The target is a cytoplasmic protein from Thalassospira xianhensis.

Target sequence: MQNIESPWTTASLKTAFEESSLIDSEEFKVEIVDGASPVLKVTANEFGDIELYVSVVEEQILTSVLLCKRSDIAEQAELEGMMLRNHKTILPLSAFGITTVAGEEWYEIFGAMSARSPISAFVTEVRTIANNAVEVVTELLADLMVQQAA

Starting binder, a 92-residue miniprotein: MSMYESRARLLKTMFRFILRLVKYLERRGNLTEEIEEKFEELKELVEEFVNNPDMSPEEQKELFEETVDVFKELIKLIKEVRKEAKEEERRQ

All structures and effects on binding here are a computer model's predictions, not measurements.

## Step 1: R9->F

R9 sat in helix 1 of the starting binder, which had no reliable docking position and so no clear contacts. With R9->F, predicted binding held steady. The new ring only grazed target D72, and the starting sequence remained the best design so far.

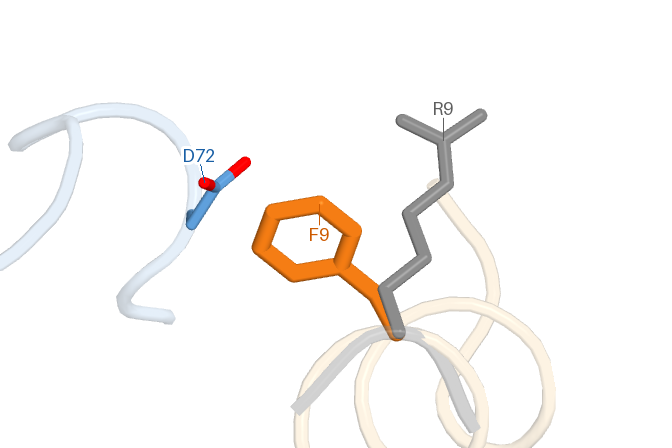
R9->F near target D72, with the old binder overlaid on the new pose, the old side chain gray, the new one orange and target residues blue. These views use one predicted model apiece and draw its polar contacts as dashes; some don't hold up in repeat predictions, and the text doesn't count them.

## Step 2: L11->Y

Binder L11, also in helix 1, likewise had no assignable partner. The L11->Y variant was predicted to associate about as readily as the start. Its placement stayed uncertain despite the larger side chain, and the mutation was dropped.

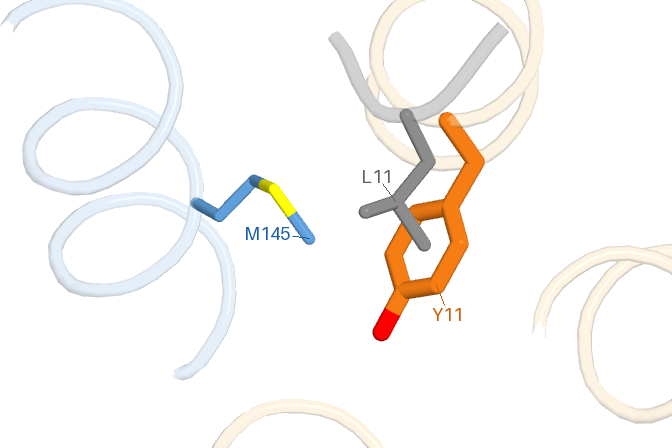
L11->Y and target M145, with the old binder overlaid on the new pose.

## Step 3: F17->W

F17 was another helix 1 residue without defined contacts. With F17->W, the binder was expected to bind far better, and this became the best design so far. W17 nestled against target I50, L67 and V137 and hydrogen-bonded to the L67 backbone. Tryptophan pairs a broad hydrophobic ring with an NH donor, which probably let it anchor the binder here.

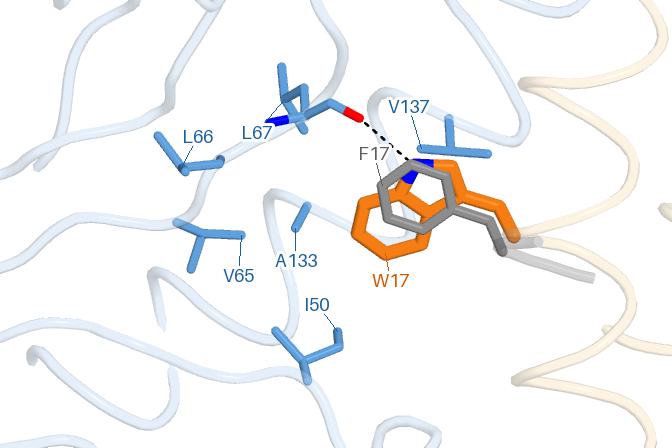
F17->W among target I50, V65, L66, L67, A133 and V137.

## Step 4: E40->Q

E40, in the binder's helix 2, had no lasting contact with the target. E40->Q left predicted binding about level with the best design so far. Q40 found no partner either, so the charge probably mattered little. The mutation was not kept.

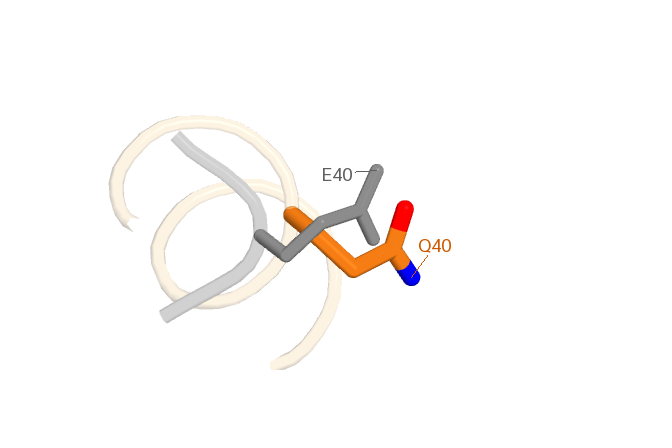
E40->Q, with no target residue close enough to draw.

## Step 5: K86->H

Binder K86, late in helix 3, also lacked a consistent partner. The K86->H variant was modelled to associate as readily as before. H86 formed no stable contact, and binder M14 lost touch with target A142 at no evident cost. Lysine stayed.

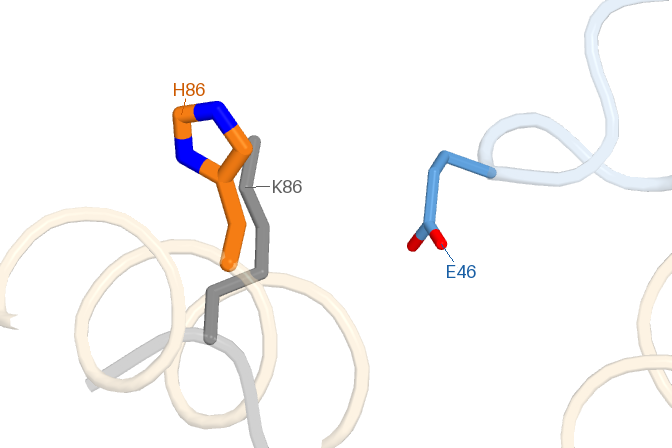
K86->H near target E46.

## Step 6: W17->K

Binder W17 lay against target I50, L67 and V137, hydrogen-bonded to the L67 backbone. With W17->K, the binder was expected to bind far worse, and it no longer docked convincingly. A flexible, charged lysine was presumably a poor fit for this hydrophobic patch. Tryptophan was retained.

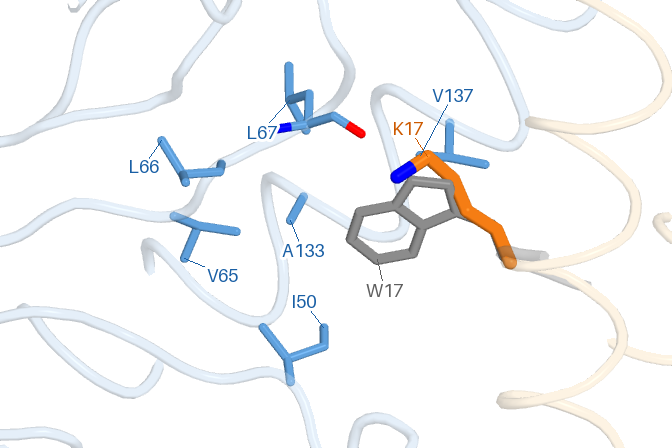
W17->K overlaid on the earlier pose, among target I50, V65, L66, L67, A133 and V137.

## Step 7: K79->N

K79, in helix 3, formed a salt bridge with target E139. Predicted binding held steady after K79->N. The asparagine only brushed target T138, while binder L21, K23 and Y24 gained contacts and M14 and R82 lost some. The salt bridge seemed dispensable, but the mutation was not adopted.

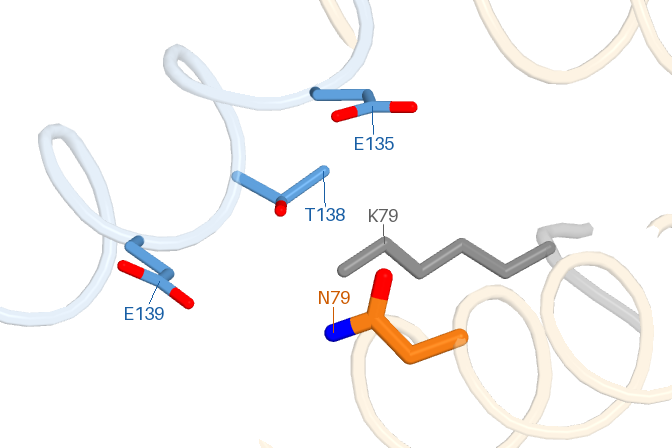
K79->N beside target E135, T138 and E139.

## Step 8: F64->Q

F64, in helix 3, rested on target Q148 and A149. The F64->Q variant was predicted to associate less readily and was set aside. Q64 lay against target M145, which binder F71 stopped touching, and binder T13 lost its hydrogen bond to target D72. New contacts elsewhere apparently did not make up for replacing a hydrophobic ring with a polar amide.

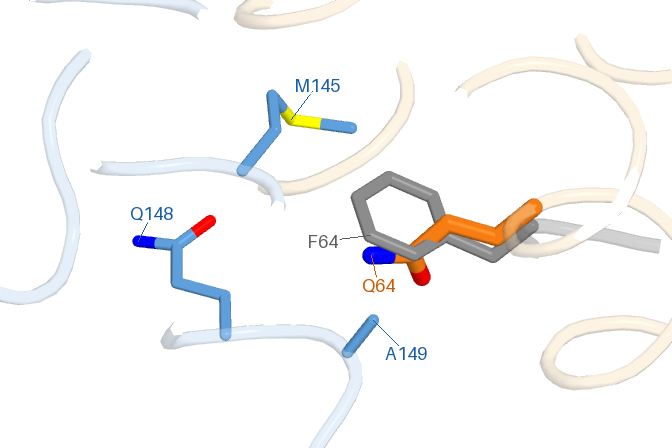
F64->Q beside target M145, Q148 and A149.

## Step 9: K79->H

Binder K79 still paired with target E139. With K79->H, the binder was expected to bind about equally well. H79 leaned on target T138, and the pose shifted, trading several helix 1 contacts for others. This again suggested a tolerant position, and the best design so far was unchanged.

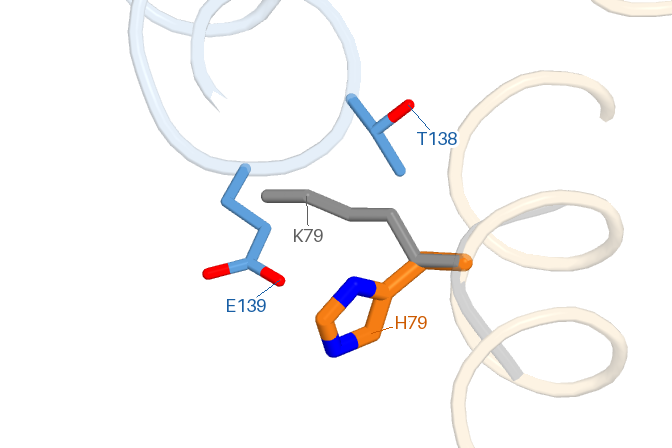
K79->H near target T138 and E139, with the old binder overlaid on the new pose.

## Step 10: E65->K

E65, in helix 3, only skimmed target A149. E65->K improved predicted binding and joined W17 in the best design so far. K65 skimmed the same alanine, so contacts did not explain the gain. The target is rich in acidic residues, and the charge reversal may have helped at longer range.

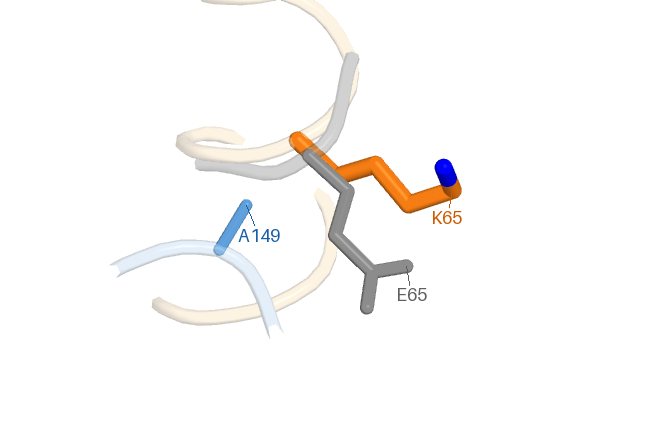
E65->K near target A149.

## Step 11: S6->V

S6, early in helix 1, lightly touched target D72, A74 and Q148. The S6->V variant was modelled to associate far less readily and was discarded. V6 pressed against target A74 and Q148, while binder W17 lost contact with target A133. The branched side chain may have nudged the helix and unsettled its anchor, though the contacts hardly explained so large a drop.

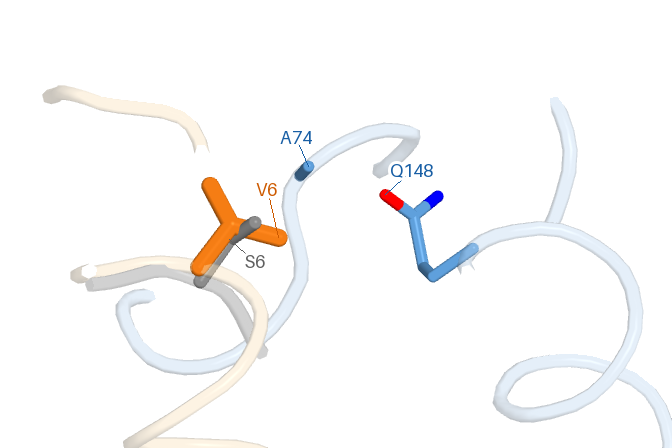
S6->V beside target A74 and Q148.

## Step 12: L21->D

L21, a helical turn beyond W17, sat against target V134. With L21->D, the binder was expected to bind far worse, so leucine stayed. D21 hydrogen-bonded to the backbone of target G48, and the pose moved, separating binder L10 and M14 from target L144 and L141. The new bond probably could not repay the cost of putting a charge beside a hydrophobic surface.

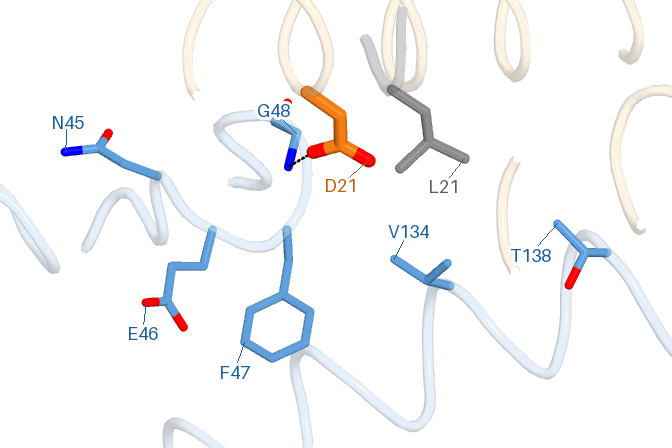
L21->D near target N45, E46, F47, G48, V134 and T138.

## Step 13: R20->E

R20, in helix 1, lay over target G48. Predicted binding deteriorated sharply with R20->E, which was rejected. The glutamate ended up near target D49, and repulsion between the acids was the likely cause.

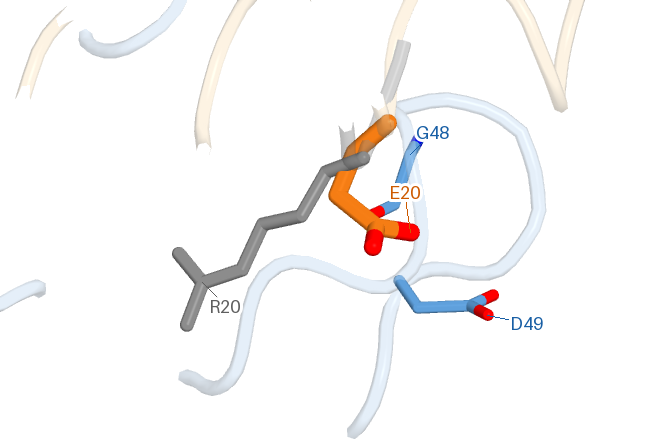
R20->E beside target G48 and D49.

## Step 14: R27->H

R27, toward the end of helix 1, formed a salt bridge with target D49. The R27->H variant was predicted to associate far more readily and became the best design so far. H27 settled against target E46 and the pose shifted, with binder L10 reaching target A149 and binder R9 rearranging its contacts near target S71. The compact ring may have let the whole helix seat better, outweighing the lost salt bridge.

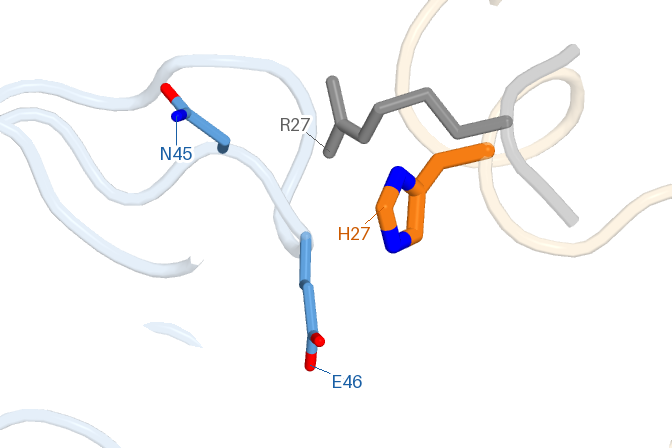
R27->H near target N45 and E46, with the old binder overlaid on the new pose.

## Step 15: K23->R

K23, in helix 1, lay against target G48 and D49, forming a salt bridge with the latter. With K23->R, the binder was expected to bind about equally well. R23 preserved that bridge, and binder R9 gained one with target E104. Either positive side chain seemed to serve, and lysine was kept.

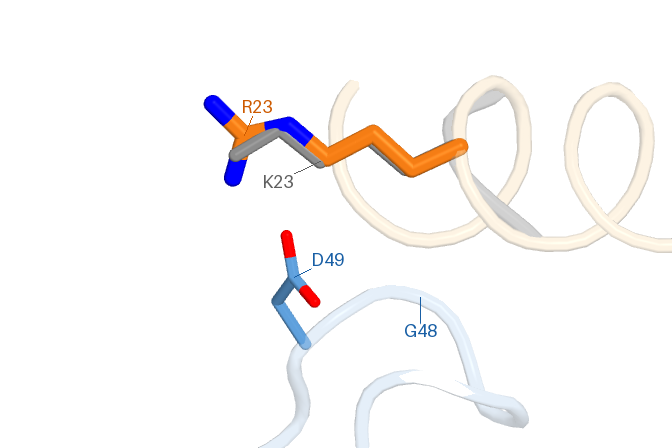
K23->R beside target G48 and D49.

## Step 16: I75->P

I75, in the middle of helix 3, rested on target A142. Predicted binding fell steeply with I75->P, and the mutation was dropped. P75 just grazed target T138, while binder K79 and R82 switched partners. Proline lacks the backbone NH a helix needs, so it probably distorted helix 3 as well as giving up a hydrophobic contact.

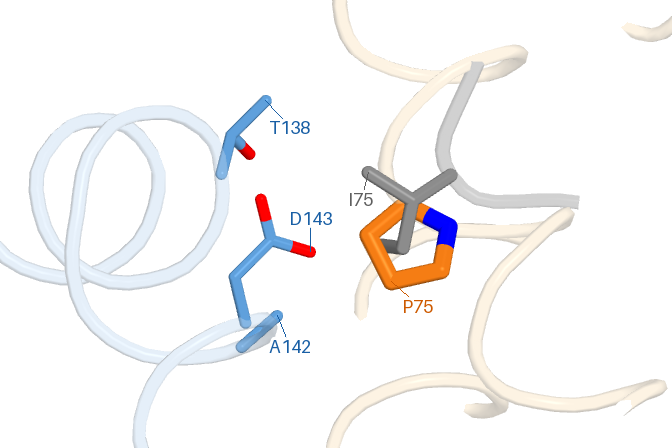
I75->P near target T138, A142 and D143.

## Step 17: W17->F

Binder W17 still touched target I50, L67 and V137 and hydrogen-bonded to the L67 backbone. The W17->F variant was modelled to associate far less readily and was not kept. F17 contacted target L67, V137 and L141, but missed I50 and could not form the hydrogen bond. The pose shifted, breaking the salt bridge between binder R9 and target D72. An aromatic ring alone seemed insufficient, with tryptophan's size and NH both plausibly contributing.

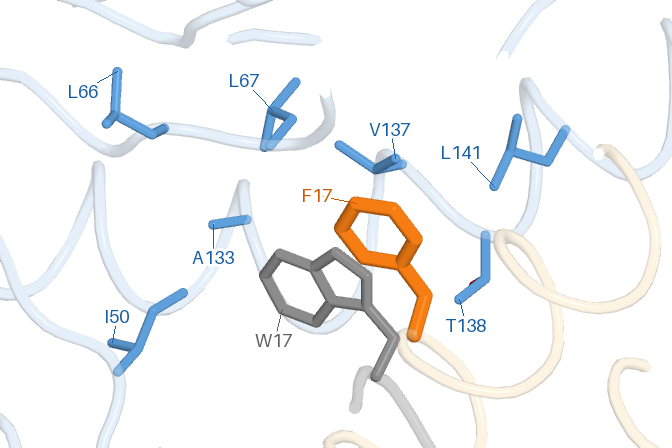
W17->F among target I50, L66, L67, A133, V137, T138 and L141.

## What this target wants

The best design overall carried F17->W + R27->H + E65->K. It was predicted to bind far better than the start, with a confidently modelled interface.

Final sequence: MSMYESRARLLKTMFRWILRLVKYLEHRGNLTEEIEEKFEELKELVEEFVNNPDMSPEEQKELFKETVDVFKELIKLIKEVRKEAKEEERRQ

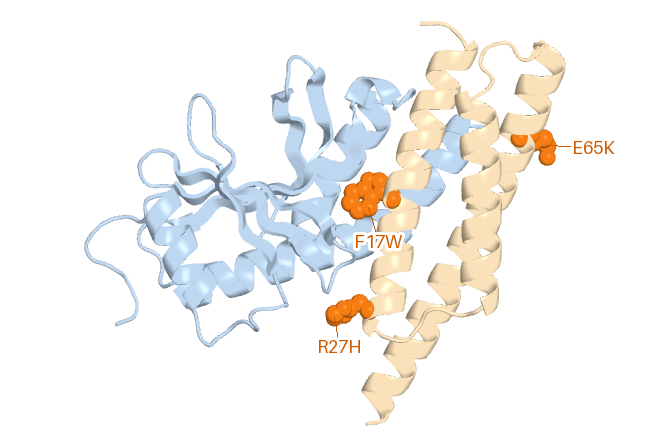
The final complex, with the target pale blue, the binder pale orange and the mutated side chains as orange spheres.

Above all, the predictions favored tryptophan at binder position 17, covering target I50, L67 and V137 and bonding to the L67 backbone. Neither phenylalanine nor lysine could substitute.

They also favored hydrophobic side chains along the target's C-terminal helix. Binder L10, T13 and M14 gathered around target M145, while binder F64, V68, F71 and I75 covered target A142, V146 and A149. Of these, only positions 64 and 75 were tested.

Around the target's E46 to D49 stretch, the model preferred histidine to arginine at binder position 27 and accepted lysine or arginine at 23, with binder Y24 resting on target F47 and V134. Lysine beat glutamate at 65. Binder R9, K79, R82 and K86 also formed salt bridges, though earlier replacements at 9, 79 and 86 had made little difference.

The changes to avoid, by these predictions, were acids at binder positions 20 and 21, valine in place of the small serine at 6, glutamine in place of the ring at 64, and proline at 75.